Binder edits against a Pyrocoelia pectoralis circadian clock-controlled protein

Target sequence: MKVLTILSVLVLKALSKNLPSSFMVCDHFGSNVNECLTEAINSALVQLRNGIPEIDIPSIEPMRPGSNITVRKNDAIISLHDVHMYNLSNAVVTDLKSNITRESFWLAANFSATDFTAIANYSVHGQLLFFHLDGGGKGIIDFKDTILQASMEGIVVNNRFRLNKFAVKVLPKLVIYDLQNIIRDQKKFSDDVNKVFNDSWDVLFYELEPELEELLSSIWLNYANVVLSYVPVSDK

Starting binder sequence: NIMMELQIIAPMLLPQLRRVERRMRRGGASKEDYPEYRQLRMELHFLYKLMDRMERDERDDDYDDDRDDYRRRRR

Predicted structure:
Amino acid sequence: MKVLTILSVLVLKALSKNLPSSFMVCDHFGSNVNECLTEAINSALVQLRNGIPEIDIPSIEPMRPGSNITVRKNDAIISLHDVHMYNLSNAVVTDLKSNITRESFWLAANFSATDFTAIANYSVHGQLLFFHLDGGGKGIIDFKDTILQASMEGIVVNNRFRLNKFAVKVLPKLVIYDLQNIIRDQKKFSDDVNKVFNDSWDVLFYELEPELEELLSSIWLNYANVVLSYVPVSDK
Amino acid sequence: NIMMELQIIAPMLLPQLRRVERRMRRGGASKEDYPEYRQLRMELHFLYKLMDRMERDERDDDYDDDRDDYRRRRR
Repeated sequence: MKVLTILSVLVLKALSKNLPSSFMVCDHFGSNVNECLTEAINSALVQLRNGIPEIDIPSIEPMRPGSNITVRKNDAIISLHDVHMYNLSNAVVTDLKSNITRESFWLAANFSATDFTAIANYSVHGQLLFFHLDGGGKGIIDFKDTILQASMEGIVVNNRFRLNKFAVKVLPKLVIYDLQNIIRDQKKFSDDVNKVFNDSWDVLFYELEPELEELLSSIWLNYANVVLSYVPVSDK
Repeated sequence: NIMMELQIIAPMLLPQLRRVERRMRRGGASKEDYPEYRQLRMELHFLYKLMDRMERDERDDDYDDDRDDYRRRRR
């Protein structure tokens, strides 16, 4: 029993890994930490385009949350399957501030993302606006010239970062919707609905923004935690 | 007929909007009145834009032709 427990701990320690040496590790307690983190995050986003298969970090390009997602808006239920998010790796930190201790951390950053795209197989059922929606198919949402305002906070456990909260504001200059079959078996009408949604993209975005931001925050929290589990807290 | 259903919905929404407007004018705006007012305005906004879009699509279909559209082009 004690020998098996010791072997289990040794095996777990032997499987503990850091990001490859090509990834920057900042002095998290230094006076220049914010500039270092800016550079480290920008470099990491580029390097994550291929994932890191050696330590089971999936590619950020496209980012795939993997799980089926259910979103409720008013009386409508929206189900999303096979979510793919493209071009997140093109985001660039434009402003960053942080507070890191040996027990907890907080970070806020603006990201300039030129464009990014979310694609999923969706279904929708229920009352939204004046419609009873009943549809589903391929859904595409393009966010053009978008600024992301992100904040993160969490704790330090076993010399590693663990995010507890990720919150994002999505500030697009334009959103383009392509929601195939939004009204089941009514292709012409569904096309008209899409054209109207795009003619007033900002009115629709404002209506959907809270649920969208909560969903993106959850997806990005999970991916960030996978990466952060390989980042040691460092004073060098 | 989808267009006829949309034309029925507008008269159902307008009295609700006017009731909220009267409530806001009479007693001053509350925090709950502004979201309800905005929701109804947004619903009417999309409803009328959709009806207008469907009318444009009918004109575009007439331009693209067929036997039924042929009679309309003569007029």

The structures and the effect of every edit come from computed predictions, not measurements.

1. Q: Is I2V/E43Q one to keep, cut or regard with indifference? A: Indifferent; predicted binding is about flat. Val2, in the binder's first helix, meets target Phe189 as isoleucine did, and Gln43, in the second helix, still rests on target Leu129. Neither the extra methyl group nor the negative charge seems essential. The starting design remains the parent sequence.

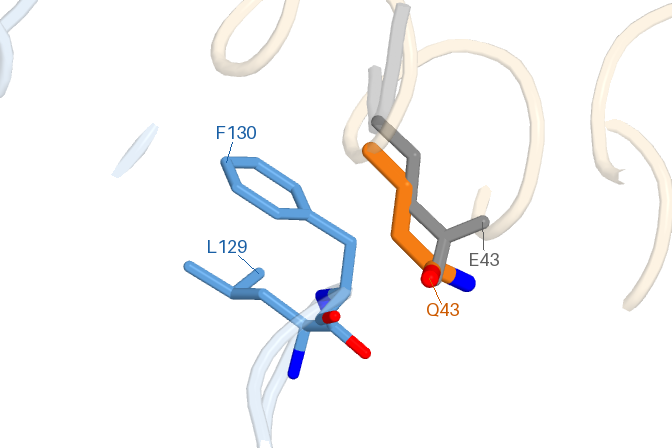
E43Q beside target Leu129 and Phe130, with the old side chain gray, the new one orange and target residues blue. Dashes in these pictures mark polar contacts in a single prediction; the description keeps to bonds found in a majority of the models.

2. Q: Does D61E hurt binding to the target? A: No, it is predicted to be essentially neutral. Binder Asp61 forms a salt bridge with target Lys188, while the longer glutamate finds no steady partner. That bridge appears to contribute little, and the edit is dropped.

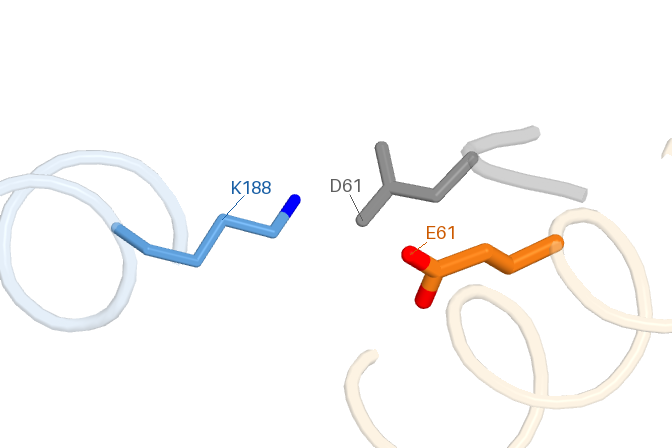
D61E with target Lys188.

3. Q: Does binding get worse or better with L6H/L47R? A: Worse, the prediction says. The two leucines, one on each binder helix, lie against target Phe130. The variant cannot be placed reliably, so its contacts are unknown. Polar or charged side chains probably suit this aromatic patch poorly, though neither edit can be blamed alone. Both leucines stay.

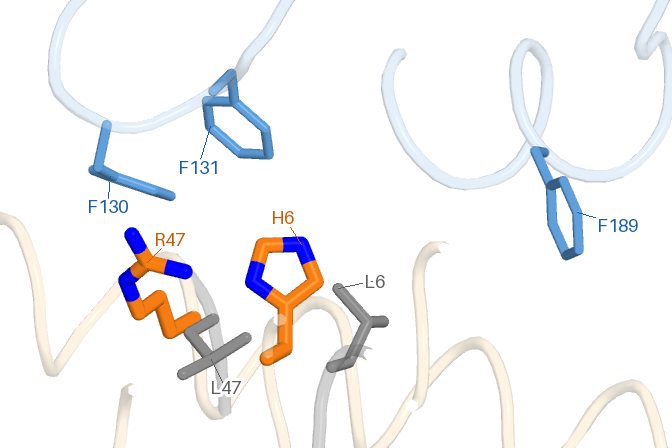
L6H/L47R with target Phe130, Phe131 and Phe189.

4. Q: Does Q39M leave binding unchanged? A: Yes, about unchanged in the model. Gln39, on the binder's second helix, only grazes target Leu129 and Glu207. Methionine brushes these and target Asn74, apparently too lightly for its hydrophobicity to matter. Gln39 stays.

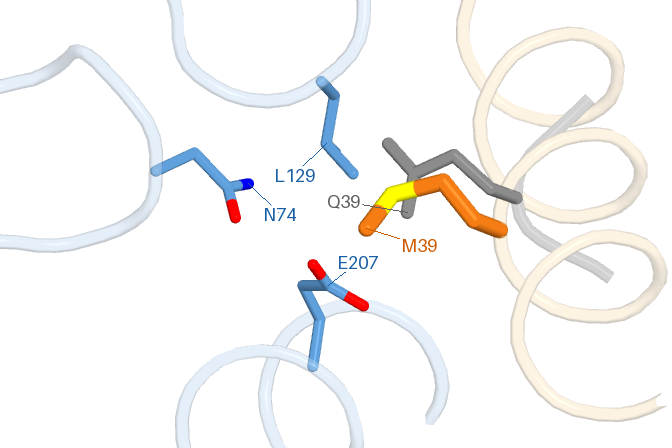
Q39M with target Asn74, Leu129 and Glu207.

5. Q: How would H45F change the interaction with the target? A: It is expected to change little. Binder His45 hydrogen-bonds to target Ser200. Phenylalanine gives up that bond but lies against target Ser200 and Val203, while binder Lys49 loses touch with target Val196. Nonpolar contact may offset the lost bond. The parent sequence keeps His45.

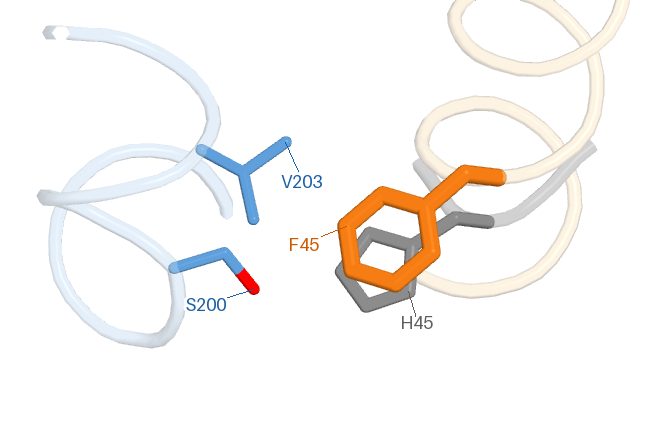
H45F with target Ser200 and Val203.

6. Q: Is L40I/D57R bad news for binding? A: No, the prediction is good news. Binder position 40 has no steady target contact with either residue. Binder Asp57 pairs with target Lys188 but sits near the like charge of target Asp192. Arg57 reverses this, forming a salt bridge with Asp192 and resting against both residues despite Lys188's positive charge. Binder Arg53 also moves its salt bridge from target Asp199 to Asp192. Better pairing with Asp192 plausibly explains the gain, although neither edit is tested alone. Both enter the parent sequence.

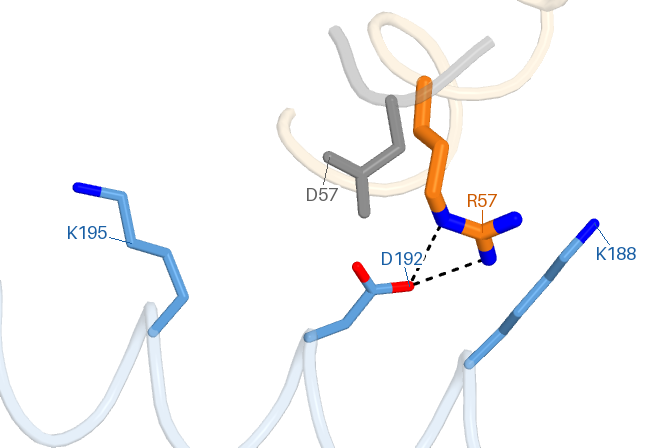
D57R with target Lys188, Asp192 and Lys195.

7. Q: What is the call on L47Y/R53L: keep, cut or indifferent? A: Indifferent; modelled binding is roughly level. Binder Tyr47 lies on target Phe130 as leucine did. Binder Leu53 stays against target Asp192 and Lys195 but loses arginine's salt bridge and its contact with target Val196. Elsewhere, binder Leu6 reaches target Phe189 and binder Arg57 leaves target Lys188. Position 47 seems to accept a ring, and position 53 seems not to require a charge. Neither edit is retained.

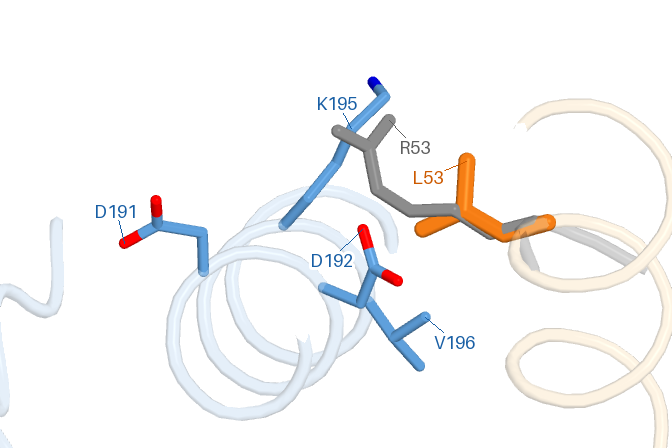
R53L with target Asp191, Asp192, Lys195 and Val196.

8. Q: Would binding suffer from Q39K? A: No, the computed effect is essentially neutral. Binder Gln39 skims target Asn74, Leu129 and Glu207, and lysine skims only Asn74. The added positive charge forms no salt bridge with Glu207, and the edit is left out.

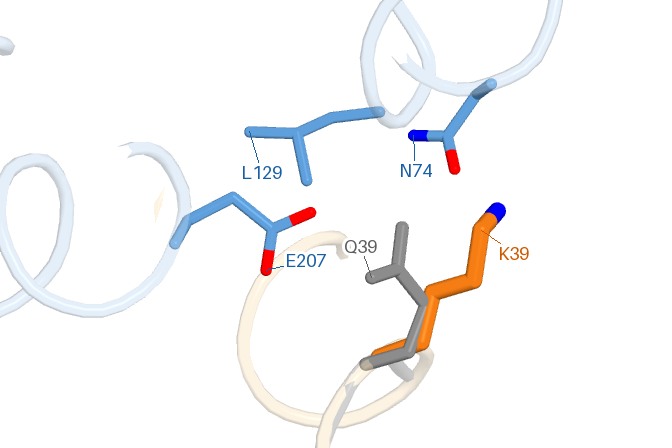
Q39K with target Asn74, Leu129 and Glu207.

9. Q: Is binding better or worse with H45L/K49E? A: Worse, by prediction. Binder Leu45 keeps contact with target Val203 but loses both the hydrogen bond and the contact with target Ser200. Binder Glu49 touches target Val196 as lysine did, while binder Arg53 leaves Val196 and swaps target Asp192 for Asp199. Since H45F loses the same hydrogen bond harmlessly, likelier causes are leaving Ser200 altogether or adding negative charge near an acidic target surface. Both edits are discarded.

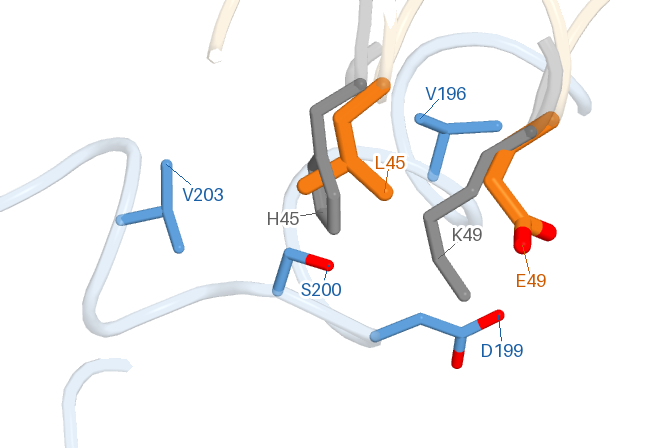
H45L/K49E with target Val196, Asp199, Ser200 and Val203.

10. Q: Does binding stay the same with F46L/R53Y? A: No, predicted binding goes down. Binder Phe46 sits in a largely hydrophobic site formed by target Leu129, Phe130, Val196, Phe197, Ser200, Val203 and Leu204. The smaller leucine no longer reaches Leu129, Ser200 or Leu204. Binder Tyr53 loses target Asp192, and binder Arg38, Met42 and His45 also shed contacts. An underfilled site is a plausible cause, but the tyrosine may share the blame. The parent sequence stands.

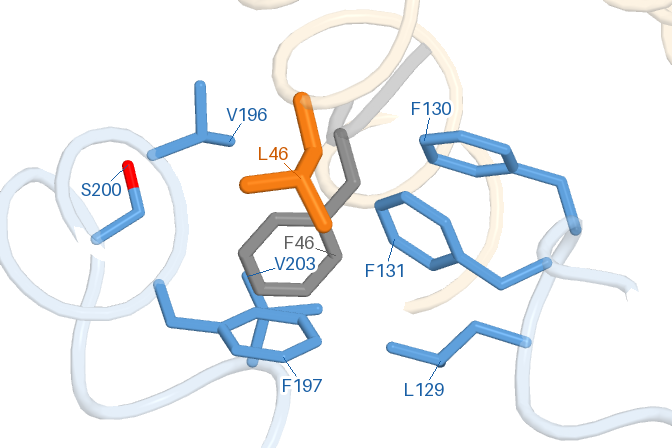
F46L with target Leu129, Phe130, Phe131, Val196, Phe197, Ser200 and Val203.

11. Q: What would I9L do to the interaction? A: Little or nothing, according to the model. Either side chain reaches from the binder's first helix to target Phe130, suggesting that the exact branching is unimportant here. Ile9 stays.

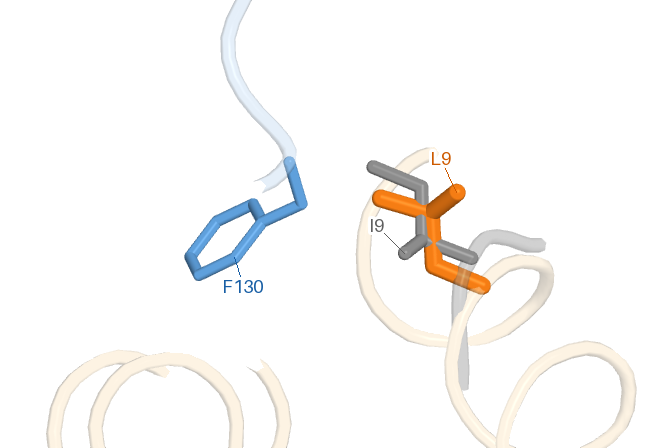
I9L with target Phe130.

12. Q: Does Q39N/L47A spell trouble for binding? A: Yes, it is predicted to. Binder Asn39 still grazes target Asn74 and Glu207 but misses Leu129, and binder Ala47 still touches target Phe130. These contacts do little to explain the decline. Given the tolerance of position 39 so far, one inference is that alanine covers the Phe130 ring less well than leucine or tyrosine. Neither edit is kept.

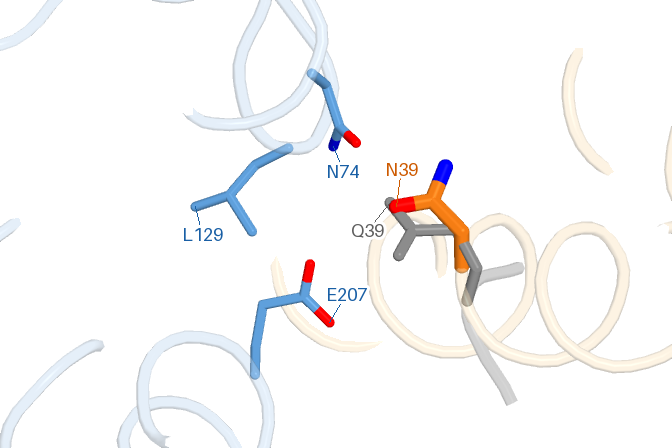
Q39N with target Asn74, Leu129 and Glu207.

13. Q: Keep, cut or indifferent for E36M/R53Q? A: Keep; predicted binding improves. Binder position 36 makes no steady target contact before or after. Binder Gln53 replaces arginine's salt bridge to target Asp192 with a hydrogen bond and still lies against target Asp192, Lys195 and Val196. A neutral amide may suit a spot flanked by opposite charges, especially with binder Arg57 already pairing with Asp192. An indirect effect of Met36 cannot be excluded. Both edits join the parent sequence.

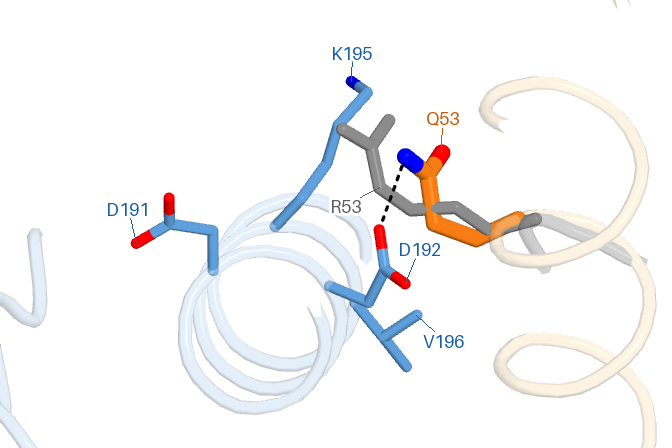
R53Q with target Asp191, Asp192, Lys195 and Val196.

14. Q: Does Q39M harm binding in this new parent sequence? A: No, it is modelled as essentially neutral. Binder Gln39 has no steady contact here, and methionine only brushes target Asn74, Leu129 and Glu207. Binder Glu43 gains a hydrogen bond to the backbone of target Phe130, without evident benefit. Gln39 again stays.

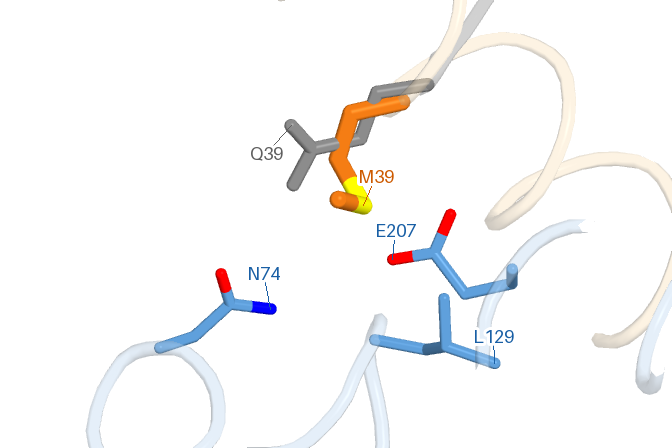
Q39M with target Asn74, Leu129 and Glu207.

15. Q: Does M42V make binding worse or better? A: Better, in the prediction. Binder Val42 touches target Leu129, Val203 and Glu207, just as methionine does. Around it, binder Arg38 gains a salt bridge with target Glu207, binder Glu43 hydrogen-bonds to the backbone of target Phe130, and binder Phe46 reaches target Phe131. The compact side chain may let the second helix settle more snugly. This single edit earns the credit and enters the parent sequence.

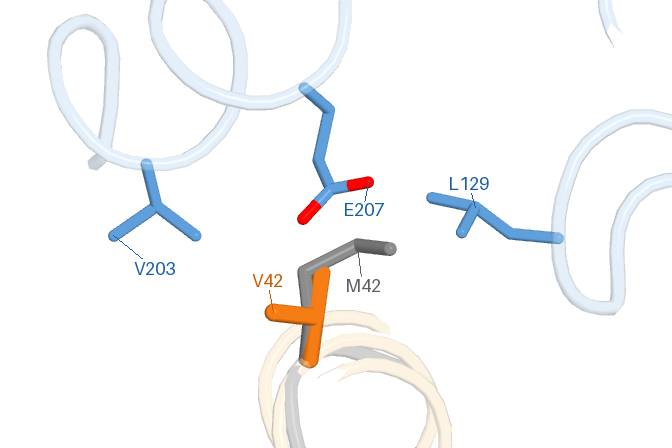
M42V with target Leu129, Val203 and Glu207.

16. Q: Is binding unaffected by R38K/E43Y? A: No, computed binding falls. Binder Lys38 keeps the salt bridge with target Glu207 but loses arginine's contact with target Tyr206. Binder Tyr43 adds target Phe131 to its neighbors Leu129 and Phe130, yet forfeits the backbone hydrogen bond, and binder Ile9 comes off Phe130. The bulky ring may crowd this loop, or the lost Tyr206 contact may matter. Both edits are dropped.

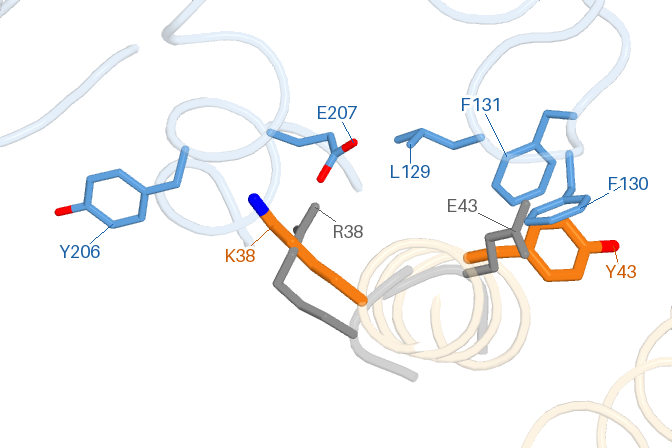
R38K/E43Y with target Leu129, Phe130, Phe131, Tyr206 and Glu207.

17. Q: How would H45F/M54V alter the interaction? A: It is not expected to alter it much. Binder Phe45 again lies against target Ser200 and Val203 without the hydrogen bond, and binder Val54 keeps methionine's contacts with target Phe189 and Asp192. Binder Leu6 shifts from target Phe130 to Phe189, while binder Val42 and Phe46 lose target Val203 and Phe131, respectively. A smaller hydrophobic residue seems adequate at position 54, but the parent sequence is unchanged.

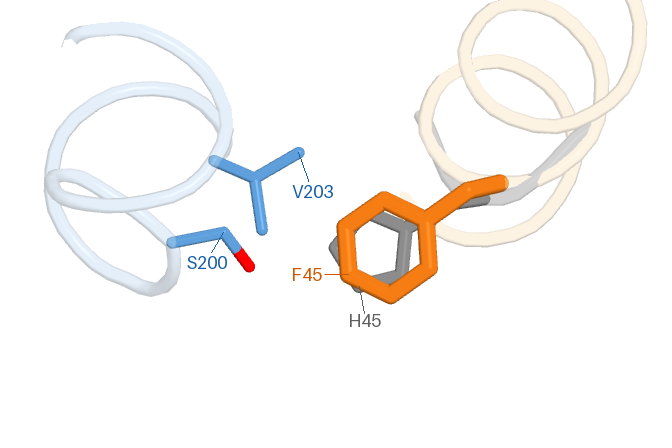
H45F with target Ser200 and Val203.

18. Q: Is L50A/Q53N bad news for the binder? A: Yes, predicted binding is far worse. Binder Leu50 nestles among target Phe130, Phe131, Phe189, Asp192, Val193 and Val196, and binder Gln53 hydrogen-bonds to Asp192. No reliable placement emerges for the variant. Alanine probably leaves a cavity in this hydrophobic center, and the shorter asparagine may fall short of Asp192, but their effects cannot be separated. Neither edit is kept.

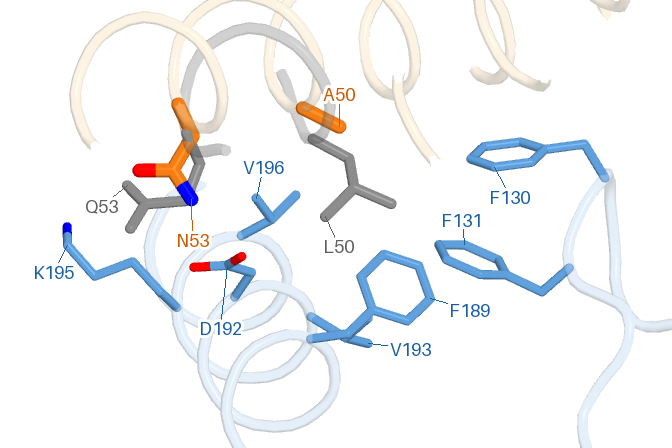
L50A/Q53N laid onto the parent sequence's pose, with target Phe130, Phe131, Phe189, Asp192, Val193, Lys195 and Val196.

The best design carries E36M/L40I/M42V/R53Q/D57R. It has a confidently modelled interface and is predicted to bind far better than the starting design.

Final binder sequence: NIMMELQIIAPMLLPQLRRVERRMRRGGASKEDYPMYRQIRVELHFLYKLMDQMERRERDDDYDDDRDDYRRRRR

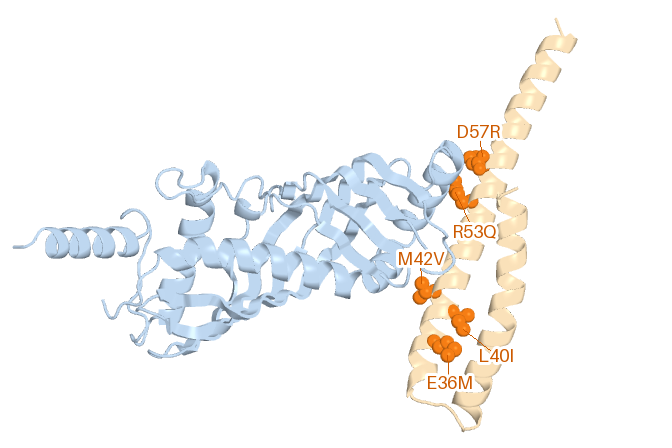
The final complex, with the target pale blue, the binder pale orange and side chains that differ from the start shown as orange spheres.

The predictions favor a binder that covers the target's Leu129–Phe131 loop and the neighboring helical surface with hydrophobic side chains. Binder Phe46 and Leu50 form the center, supported by Leu6, Ile9 and a sizable residue such as leucine or tyrosine at position 47, all against target Phe130. Binder positions 2 and 54 cover target Phe189 and tolerate valine, and at position 42 valine is preferred to methionine.

Around this center, the predictions favor binder Gln53 and Arg57 facing target Asp192, Arg38 against target Tyr206 and Glu207, glutamate or glutamine at position 43, and histidine or phenylalanine at position 45 against target Ser200. Binder positions 39 and 61 offer little in the single edits tried.

The changes to avoid, each inferred from paired edits, are shrinking binder positions 46, 47 or 50, putting polar or charged residues at 6 and 47, combining Leu45 with Glu49, and combining Lys38 with Tyr43.